# Mutating a nanobody against a MarR family regulator

The starting design is a 116-residue nanobody aimed at a MarR family winged helix-turn-helix transcriptional regulator from Ezakiella.

Target sequence: MNEEITKTVVSMHHMIAHIDSKIEVIAKRFGVTLSQYFVLEALHNNGELAVNELQEEILDSNAAISLVIKNLEKHKLISRRLDDEDRRKNLLSLTDFGRDVIERAYPKVLEMYEEELQVYSPEEIQTLKKLIAKYERA

Starting nanobody: QVQLVESGGGLVQPRGSLRLSCAASGFTFDDFMMSWYRQAPGKEREMVSTILPGTGATNYSDSVKGRFTISRDNAKNTVYLHMNSLKPEDTAVYYCNADYENEDPWGQGTQVTVSS

The two are predicted to dock like this:
Amino acid sequence: MNEEITKTVVSMHHMIAHIDSKIEVIAKRFGVTLSQYFVLEALHNNGELAVNELQEEILDSNAAISLVIKNLEKHKLISRRLDDEDRRKNLLSLTDFGRDVIERAYPKVLEMYEEELQVYSPEEIQTLKKLIAKYERA
Amino acid sequence: QVQLVESGGGLVQPRGSLRLSCAASGFTFDDFMMSWYRQAPGKEREMVSTILPGTGATNYSDSVKGRFTISRDNAKNTVYLHMNSLKPEDTAVYYCNADYENEDPWGQGTQVTVSS
Repeated sequence: MNEEITKTVVSMHHMIAHIDSKIEVIAKRFGVTLSQYFVLEALHNNGELAVNELQEEILDSNAAISLVIKNLEKHKLISRRLDDEDRRKNLLSLTDFGRDVIERAYPKVLEMYEEELQVYSPEEIQTLKKLIAKYERA
Repeated sequence: QVQLVESGGGLVQPRGSLRLSCAASGFTFDDFMMSWYRQAPGKEREMVSTILPGTGATNYSDSVKGRFTISRDNAKNTVYLHMNSLKPEDTAVYYCNADYENEDPWGQGTQVTVSS
């Protein structure tokens, strides 16, 4: 049994959980939960998305996405429309209110990412990126 | 148990003012989005205003912007809707609602009637 592989995977889980907890603290200052933040972030970065596309973009794989969408829509942070070309397809987008929230929160999250990862040199970040990409291509 | 109780409705003359209250219990009020909706007879329920926790950012429908003000008092677990310059088209049952993950809580509503 390779103990170093096991320790590495556990360490990656701890790193991600730590980053997510910091996102959650930031998101709460702007009035949203972590899961709500990820939905707003995905729409901010990708524009209008179908529900299934949104699920693939969300960083929080454990979210009860349908409830999160329902609550954001109820409070008018996101909106829903039928696709003109395929009326079976529901498209989600930010409202002006939702956009205002994520535009204030997102820069703070990006700033936090830079602070958290400044232990690495630019070369080490590039190495990490290559290693992650190698896994994703396997 | 989650409960939302609206109050403060009534009969008021055009251009009058009214303050609605929504008292919340059974959950941690401070952490949740709160909204006011209204429903006129024969019409669908429509959003009036939303207030977020934390920053207290607010949103209003175009029909009420500039006339209505939403606020919250976390110490009293209460959200308010201050309605000014009331019009006959504001006549409706007004409901409050919370962003509560395991439930979709609505209050019983409070009637606002603006008569000539």

Numbering runs sequentially along each chain, without an antibody scheme. The nanobody sits across a helix end and its adjoining loop, with CDR1, CDR3 and framework residues gathered around target K74, H75, K76 and L77. CDR2 lies against target F30, G31 and F97.

All structures and outcomes here are computed by comparing predicted interfaces, and none is measured. Each step mutates the nanobody and compares the result with the incumbent, the best design so far.

## Step 1: A57D

Q: A57 in CDR2 only grazes target F97. Would dropping A57D from the panel mean missing a better binder?

A: Yes, it is predicted to bind better and becomes the incumbent. D57 packs against target F97 and forms a salt bridge with target R104. That pairing probably outweighs both the like charge of nearby target D100 and the loss of nanobody D99's hydrogen bond to target N71.

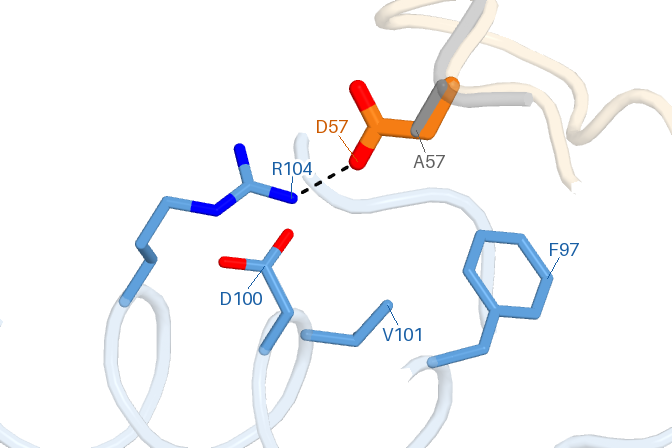
A57D beside target F97, D100 and R104, with the old side chain gray, the new one orange and target residues blue. Here and below, any dashes link polar atoms that lie close in one sampled model; the text follows the consensus of the predictions, so the two can differ.

## Step 2: M33T and D57I

Q: M33 in CDR1 packs against target H75 and L77, while D57 touches target F97 and pairs with target R104. Would M33T with D57I loosen the grip?

A: Yes, the predicted grip is far looser. T33 no longer reaches target L77, and I57 touches target F97 and R104 without a salt bridge. Nanobody T55 gains a backbone hydrogen bond to target R29, but CDR3 loses bonds to target H75 and K70. This step cannot apportion the blame.

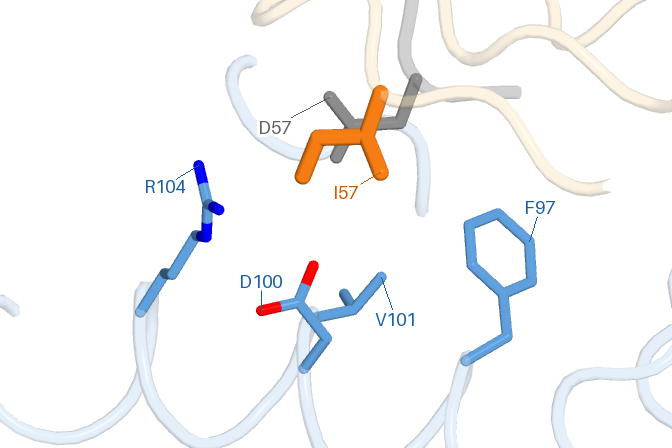
D57I with target F97, D100 and R104.

## Step 3: L52H and P53K

Q: In CDR2, L52 rests on target F97 and P53 on target G31. Is the L52H and P53K variant a stronger binder than the incumbent?

A: No, it is predicted to be far weaker, and no reliable complex emerges. Polar side chains may suit this nonpolar patch poorly, and losing proline may relax the loop, but the effects cannot be separated.

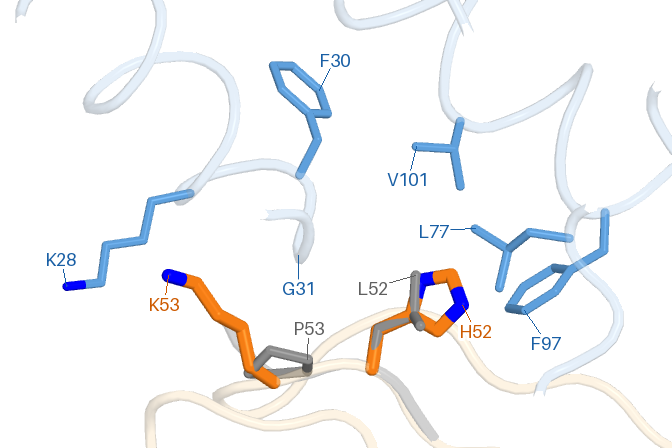
L52H and P53K overlaid on the earlier pose, near target G31 and F97.

## Step 4: D104Y

Q: D104 in CDR3 forms salt bridges with target K70 and K74. How would D104Y change engagement with the target?

A: Predicted engagement weakens sharply, leaving the nanobody's placement uncertain. Tyrosine is bulky and neutral, so the lysines presumably miss their negatively charged partner.

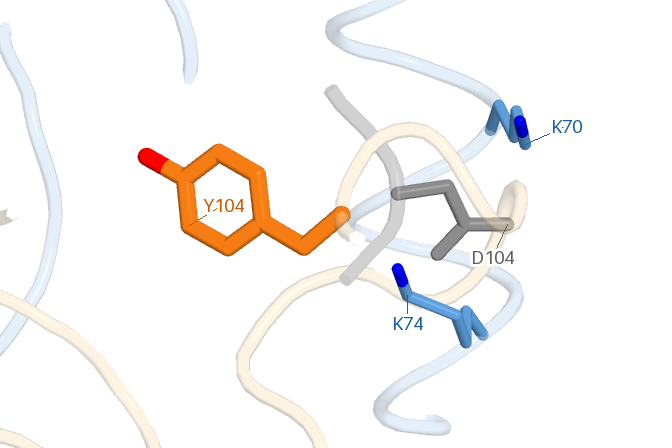
D104Y overlaid on the earlier pose, near target K70 and K74.

## Step 5: D99F

Q: D99 in CDR3 hydrogen-bonds to target Q36, packs against target N71 and H75, and bonds to H75 through its backbone. Does D99F weaken binding?

A: Yes, greatly, according to the prediction, which finds no dependable pose. A phenyl ring cannot replace the hydrogen bond to target Q36 and may crowd this polar site.

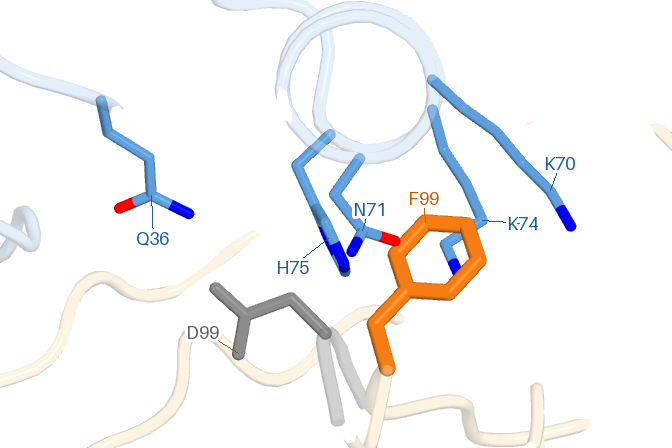
D99F overlaid on the earlier pose, near target Q36, N71 and H75.

## Step 6: M33T

Q: M33 lies against target H75 and L77. Is M33T alone enhancing, neutral or detrimental for affinity?

A: It is predicted to be strongly detrimental. T33 keeps target H75 but loses L77. Nanobody T55 again gains a backbone bond to target R29, while CDR3 loses packing and a backbone bond at target K74, plus the bond to target Q36. Methionine's long, nonpolar side chain probably helps seat the whole interface. This mutation could by itself account for step 2.

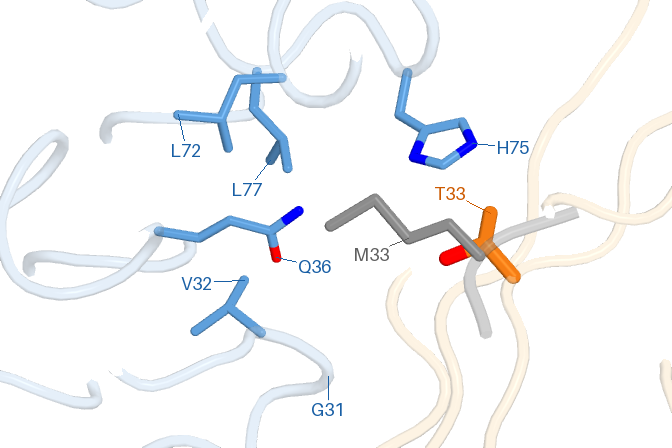
M33T with target V32, H75 and L77.

## Step 7: N97S

Q: N97 in CDR3 hydrogen-bonds to target K74 and packs against it. Would skipping N97S mean missing a better binder?

A: Yes, predicted binding improves, and N97S joins A57D in the incumbent. S97 keeps both interactions, and nanobody framework residue W106 now packs against target K74 too. The smaller serine may make room for the tryptophan to meet the lysine's hydrocarbon stem.

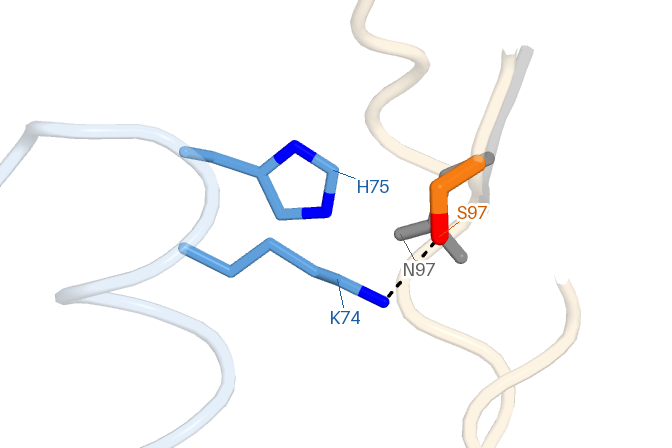
N97S with target K74 and H75.

## Step 8: S35R and P53A

Q: S35 in CDR1 hydrogen-bonds to target H75, and P53 touches target G31. Would a variant with S35R and P53A lose grip?

A: Yes, its modelled grip is much looser, with no trustworthy pose. Arginine may be too large for serine's place, and alanine lacks proline's rigidity. Either could be responsible.

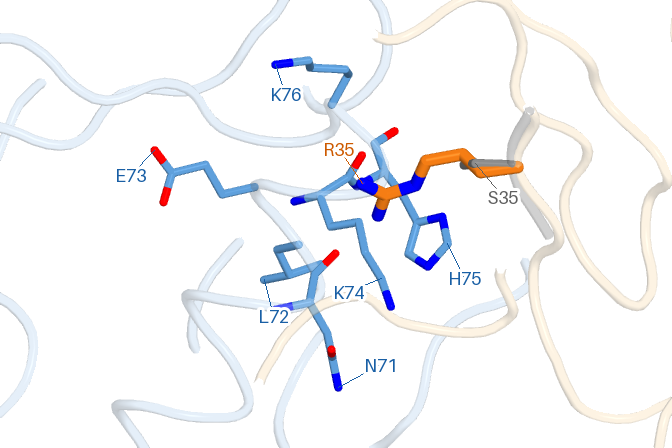
S35R overlaid on the earlier pose, near target K74 and H75.

## Step 9: M33Q

Q: M33 contacts target H75 and L77. Does M33Q give a stronger binder than the incumbent?

A: No, a far weaker one is predicted, and it docks differently. Q33 now lies against target F30 and G31, with a backbone-to-backbone hydrogen bond to target R29. Glutamine is nearly methionine's length but polar, which suggests that the original site needs nonpolar character as well as reach.

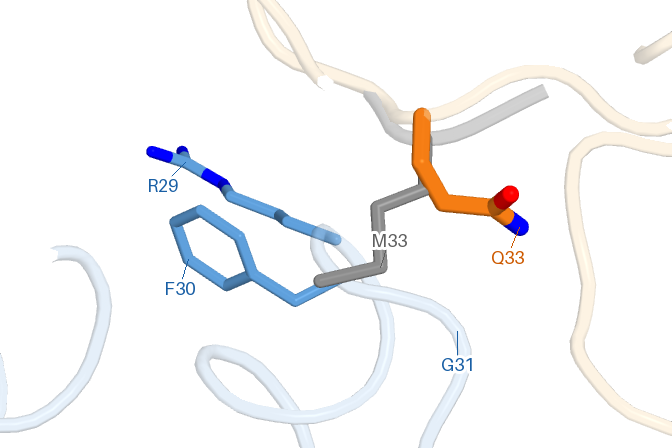
M33Q near target R29, F30 and G31, with the old nanobody overlaid on the new pose.

## Step 10: D99E

Q: D99 bonds to target Q36 and nestles against target N71 and H75. What would D99E do to engagement?

A: Engagement is predicted to fall steeply, and the pose becomes uncertain. Glutamate keeps the charge and adds just one methylene, so the position of the carboxylate seems to matter.

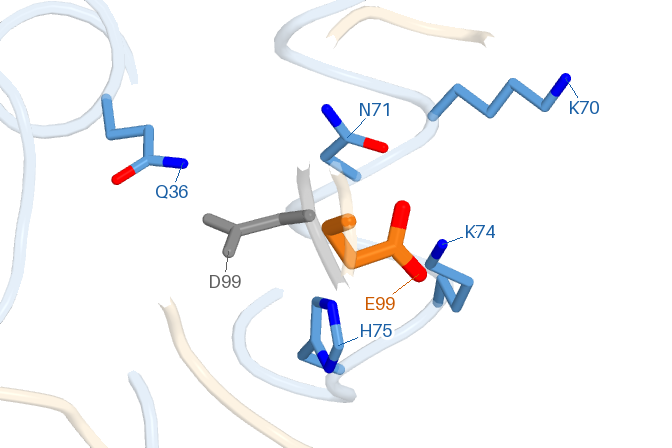
D99E overlaid on the earlier pose, near target Q36, N71 and H75.

## Step 11: S35Y

Q: The hydroxyl of S35 sits by target H75 and hydrogen-bonds to it. Does S35Y weaken binding?

A: Yes, computed binding is far weaker, with no convincing arrangement of the two proteins. Tyrosine also has a hydroxyl, but carries it beyond a large ring that probably does not fit.

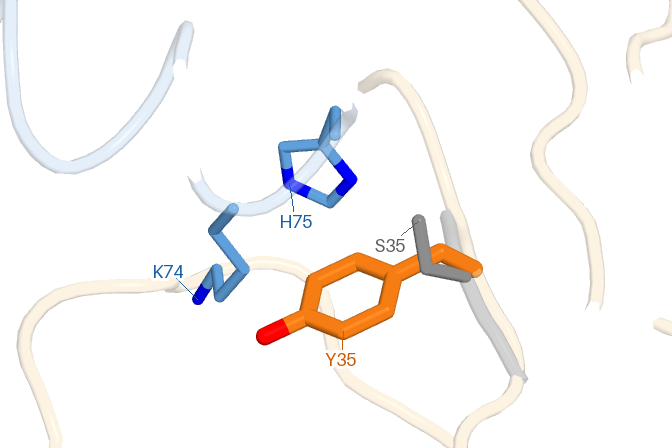
S35Y overlaid on the earlier pose, near target K74 and H75.

## Step 12: S35H

Q: With S35 bonded to target H75, is S35H enhancing, neutral or detrimental?

A: The predicted effect is severely detrimental, and the complex cannot be placed reliably. Histidine can donate and accept hydrogen bonds, so size is again the likelier problem.

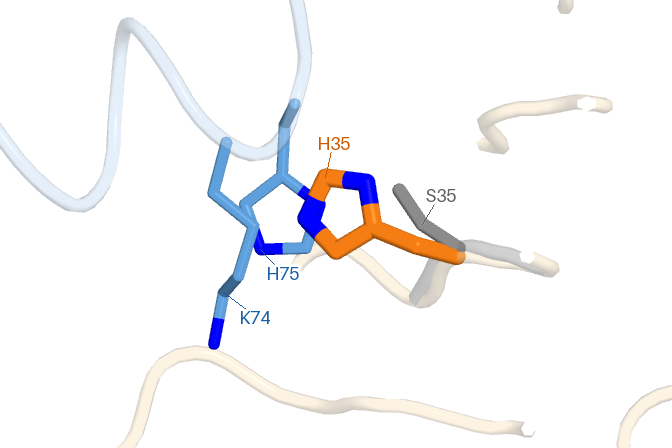
S35H overlaid on the earlier pose, near target K74 and H75.

## Step 13: L52V

Q: L52 packs against target F97. Would leaving out L52V mean overlooking a better binder?

A: No, predicted binding declines heavily and no secure pose is found. Valine is still nonpolar, but it is shorter and branches next to the backbone. Leucine's shape and reach may be what the contact requires.

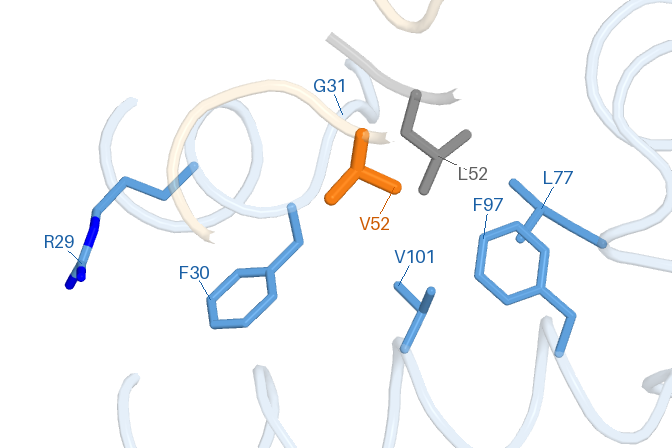
L52V with target G31, L77 and F97.

## Step 14: T50N

Q: T50 in CDR2 hydrogen-bonds to the backbone of target H75 and packs against target H75 and F97. Would T50N loosen the grip?

A: Yes, the expected grip is far looser, and the docking is unresolved. Threonine offers a hydroxyl and a methyl in one compact side chain, a combination that asparagine's amide probably cannot imitate.

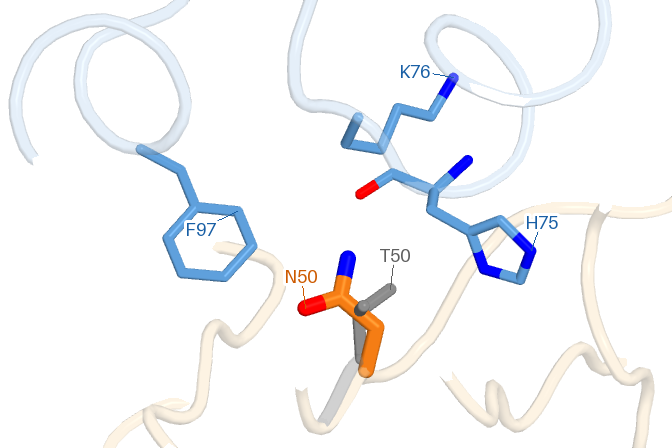
T50N overlaid on the earlier pose, near target H75 and F97.

## Step 15: S35M and D99Q

Q: S35 and D99 both bond to target H75, and D99 also contacts target Q36 and N71. Do S35M and D99Q together make a stronger binder?

A: No, the pair is predicted to be much weaker and yields no reliable pose. Both mutations lengthen side chains beside target H75, so crowding is plausible, though neither is tested alone.

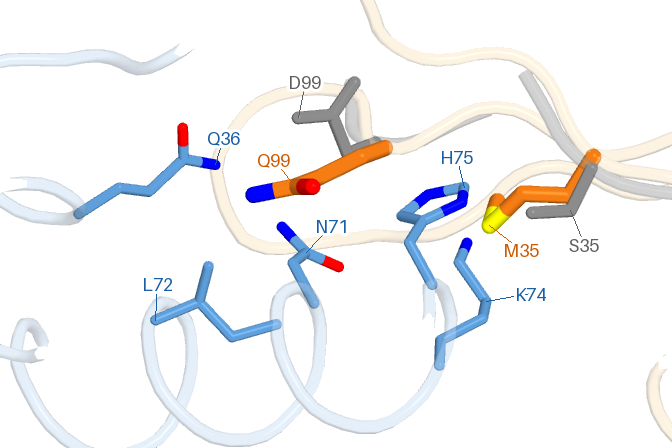
S35M and D99Q overlaid on the earlier pose, near target Q36, N71 and H75.

## Step 16: D99R

Q: D99 sits among target Q36, N71 and H75. How would D99R alter engagement?

A: Modelled engagement drops drastically, with no clear placement. Arginine is much longer and brings positive charge toward a helix carrying target K70 and K74, and both features probably count against it.

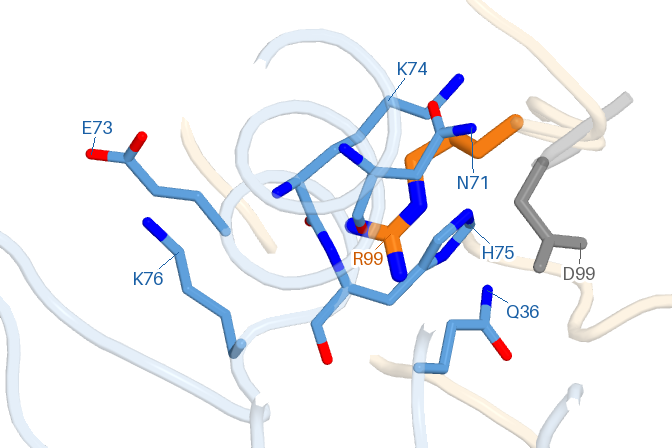
D99R overlaid on the earlier pose, near target Q36, N71, K74 and H75.

## Step 17: P53Y and D99V

Q: P53 rests on target G31, and D99 contacts target Q36, N71 and H75. Does combining P53Y with D99V weaken binding?

A: Yes, by a wide margin in the prediction, and the pose is indeterminate. Valine's side chain cannot hydrogen-bond to target Q36, and tyrosine adds bulk against target G31. Their individual contributions are unknown.

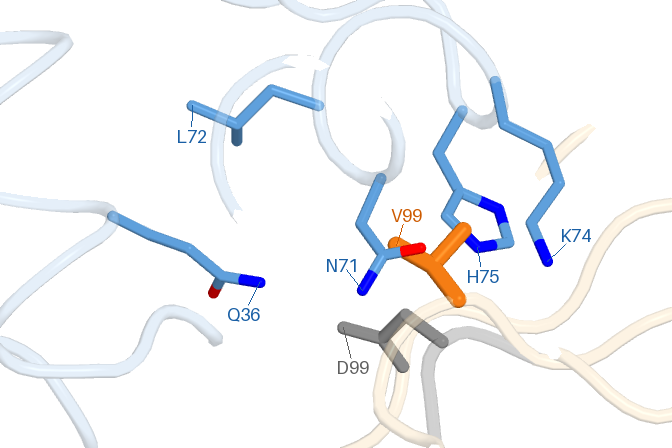
D99V overlaid on the earlier pose, near target Q36, N71 and H75.

## Step 18: T55I and A98G

Q: T55 in CDR2 just brushes target R29 and F30, while the backbone of A98 in CDR3 hydrogen-bonds to target K74. Is T55I with A98G enhancing, neutral or detrimental?

A: The pair is predicted to be enhancing, and both enter the incumbent. I55 packs against target R29 and F30 and forms a backbone-to-backbone hydrogen bond with R29. G98 keeps the bond to target K74, and nanobody L52 gains contact with target L77. Fuller nonpolar packing may explain the gain, but neither mutation can be credited alone.

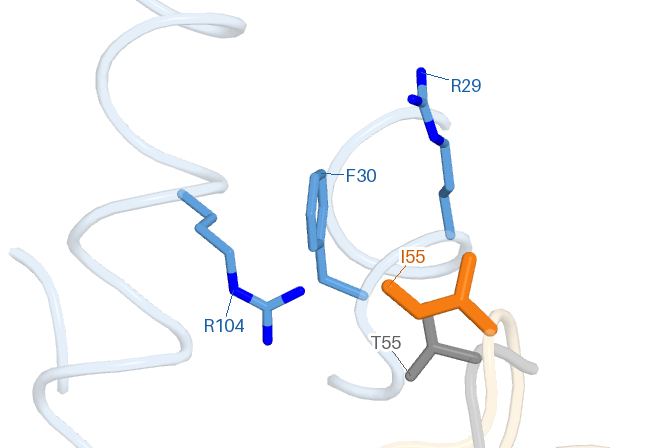
T55I with target R29 and F30.

## The final design

The best design overall carries T55I, A57D, N97S and A98G. It is predicted to bind far better than the starting nanobody, and its interface is modelled with confidence.

Final nanobody: QVQLVESGGGLVQPRGSLRLSCAASGFTFDDFMMSWYRQAPGKEREMVSTILPGIGDTNYSDSVKGRFTISRDNAKNTVYLHMNSLKPEDTAVYYCSGDYENEDPWGQGTQVTVSS

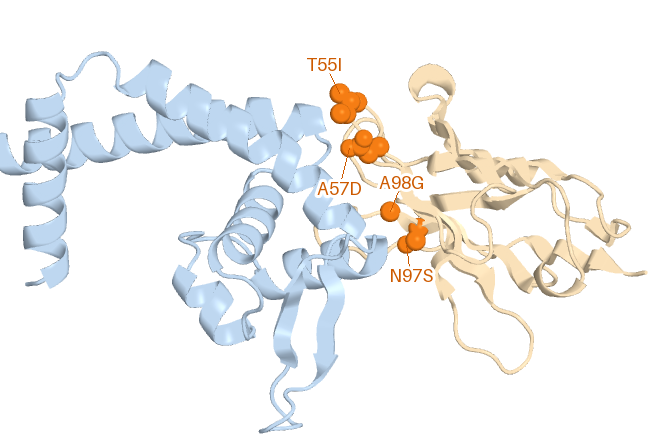
The whole final complex, with the target pale blue, the nanobody pale orange and side chains that differ from the start as orange spheres.

## What this target wants

Around target H75, the predictions favor a close fit. The nanobody needs long, nonpolar methionine at 33, small serine at 35, threonine at 50, and aspartate at 99 to reach target Q36.

Target K74 is best met by nanobody D104, which also pairs with target K70, and by a small hydrogen-bonding residue at 97. Nanobody Y37, W106 and the backbone at 98 complete its surroundings.

Along CDR2, the predictions favor leucine at 52 against target L77 and F97, and aspartate at 57 opposite target R104. Isoleucine at 55 and glycine at 98 are supported only as a pair. Proline at 53 is prudent to keep, although it is never changed alone.

The predictions argue against enlarging 35, shortening 33 or making it polar, and removing the charge at 104. Even conservative swaps at 50, 52 and 99 fare badly. The computed gains come from keeping these central contacts while adding charge pairing and packing around them.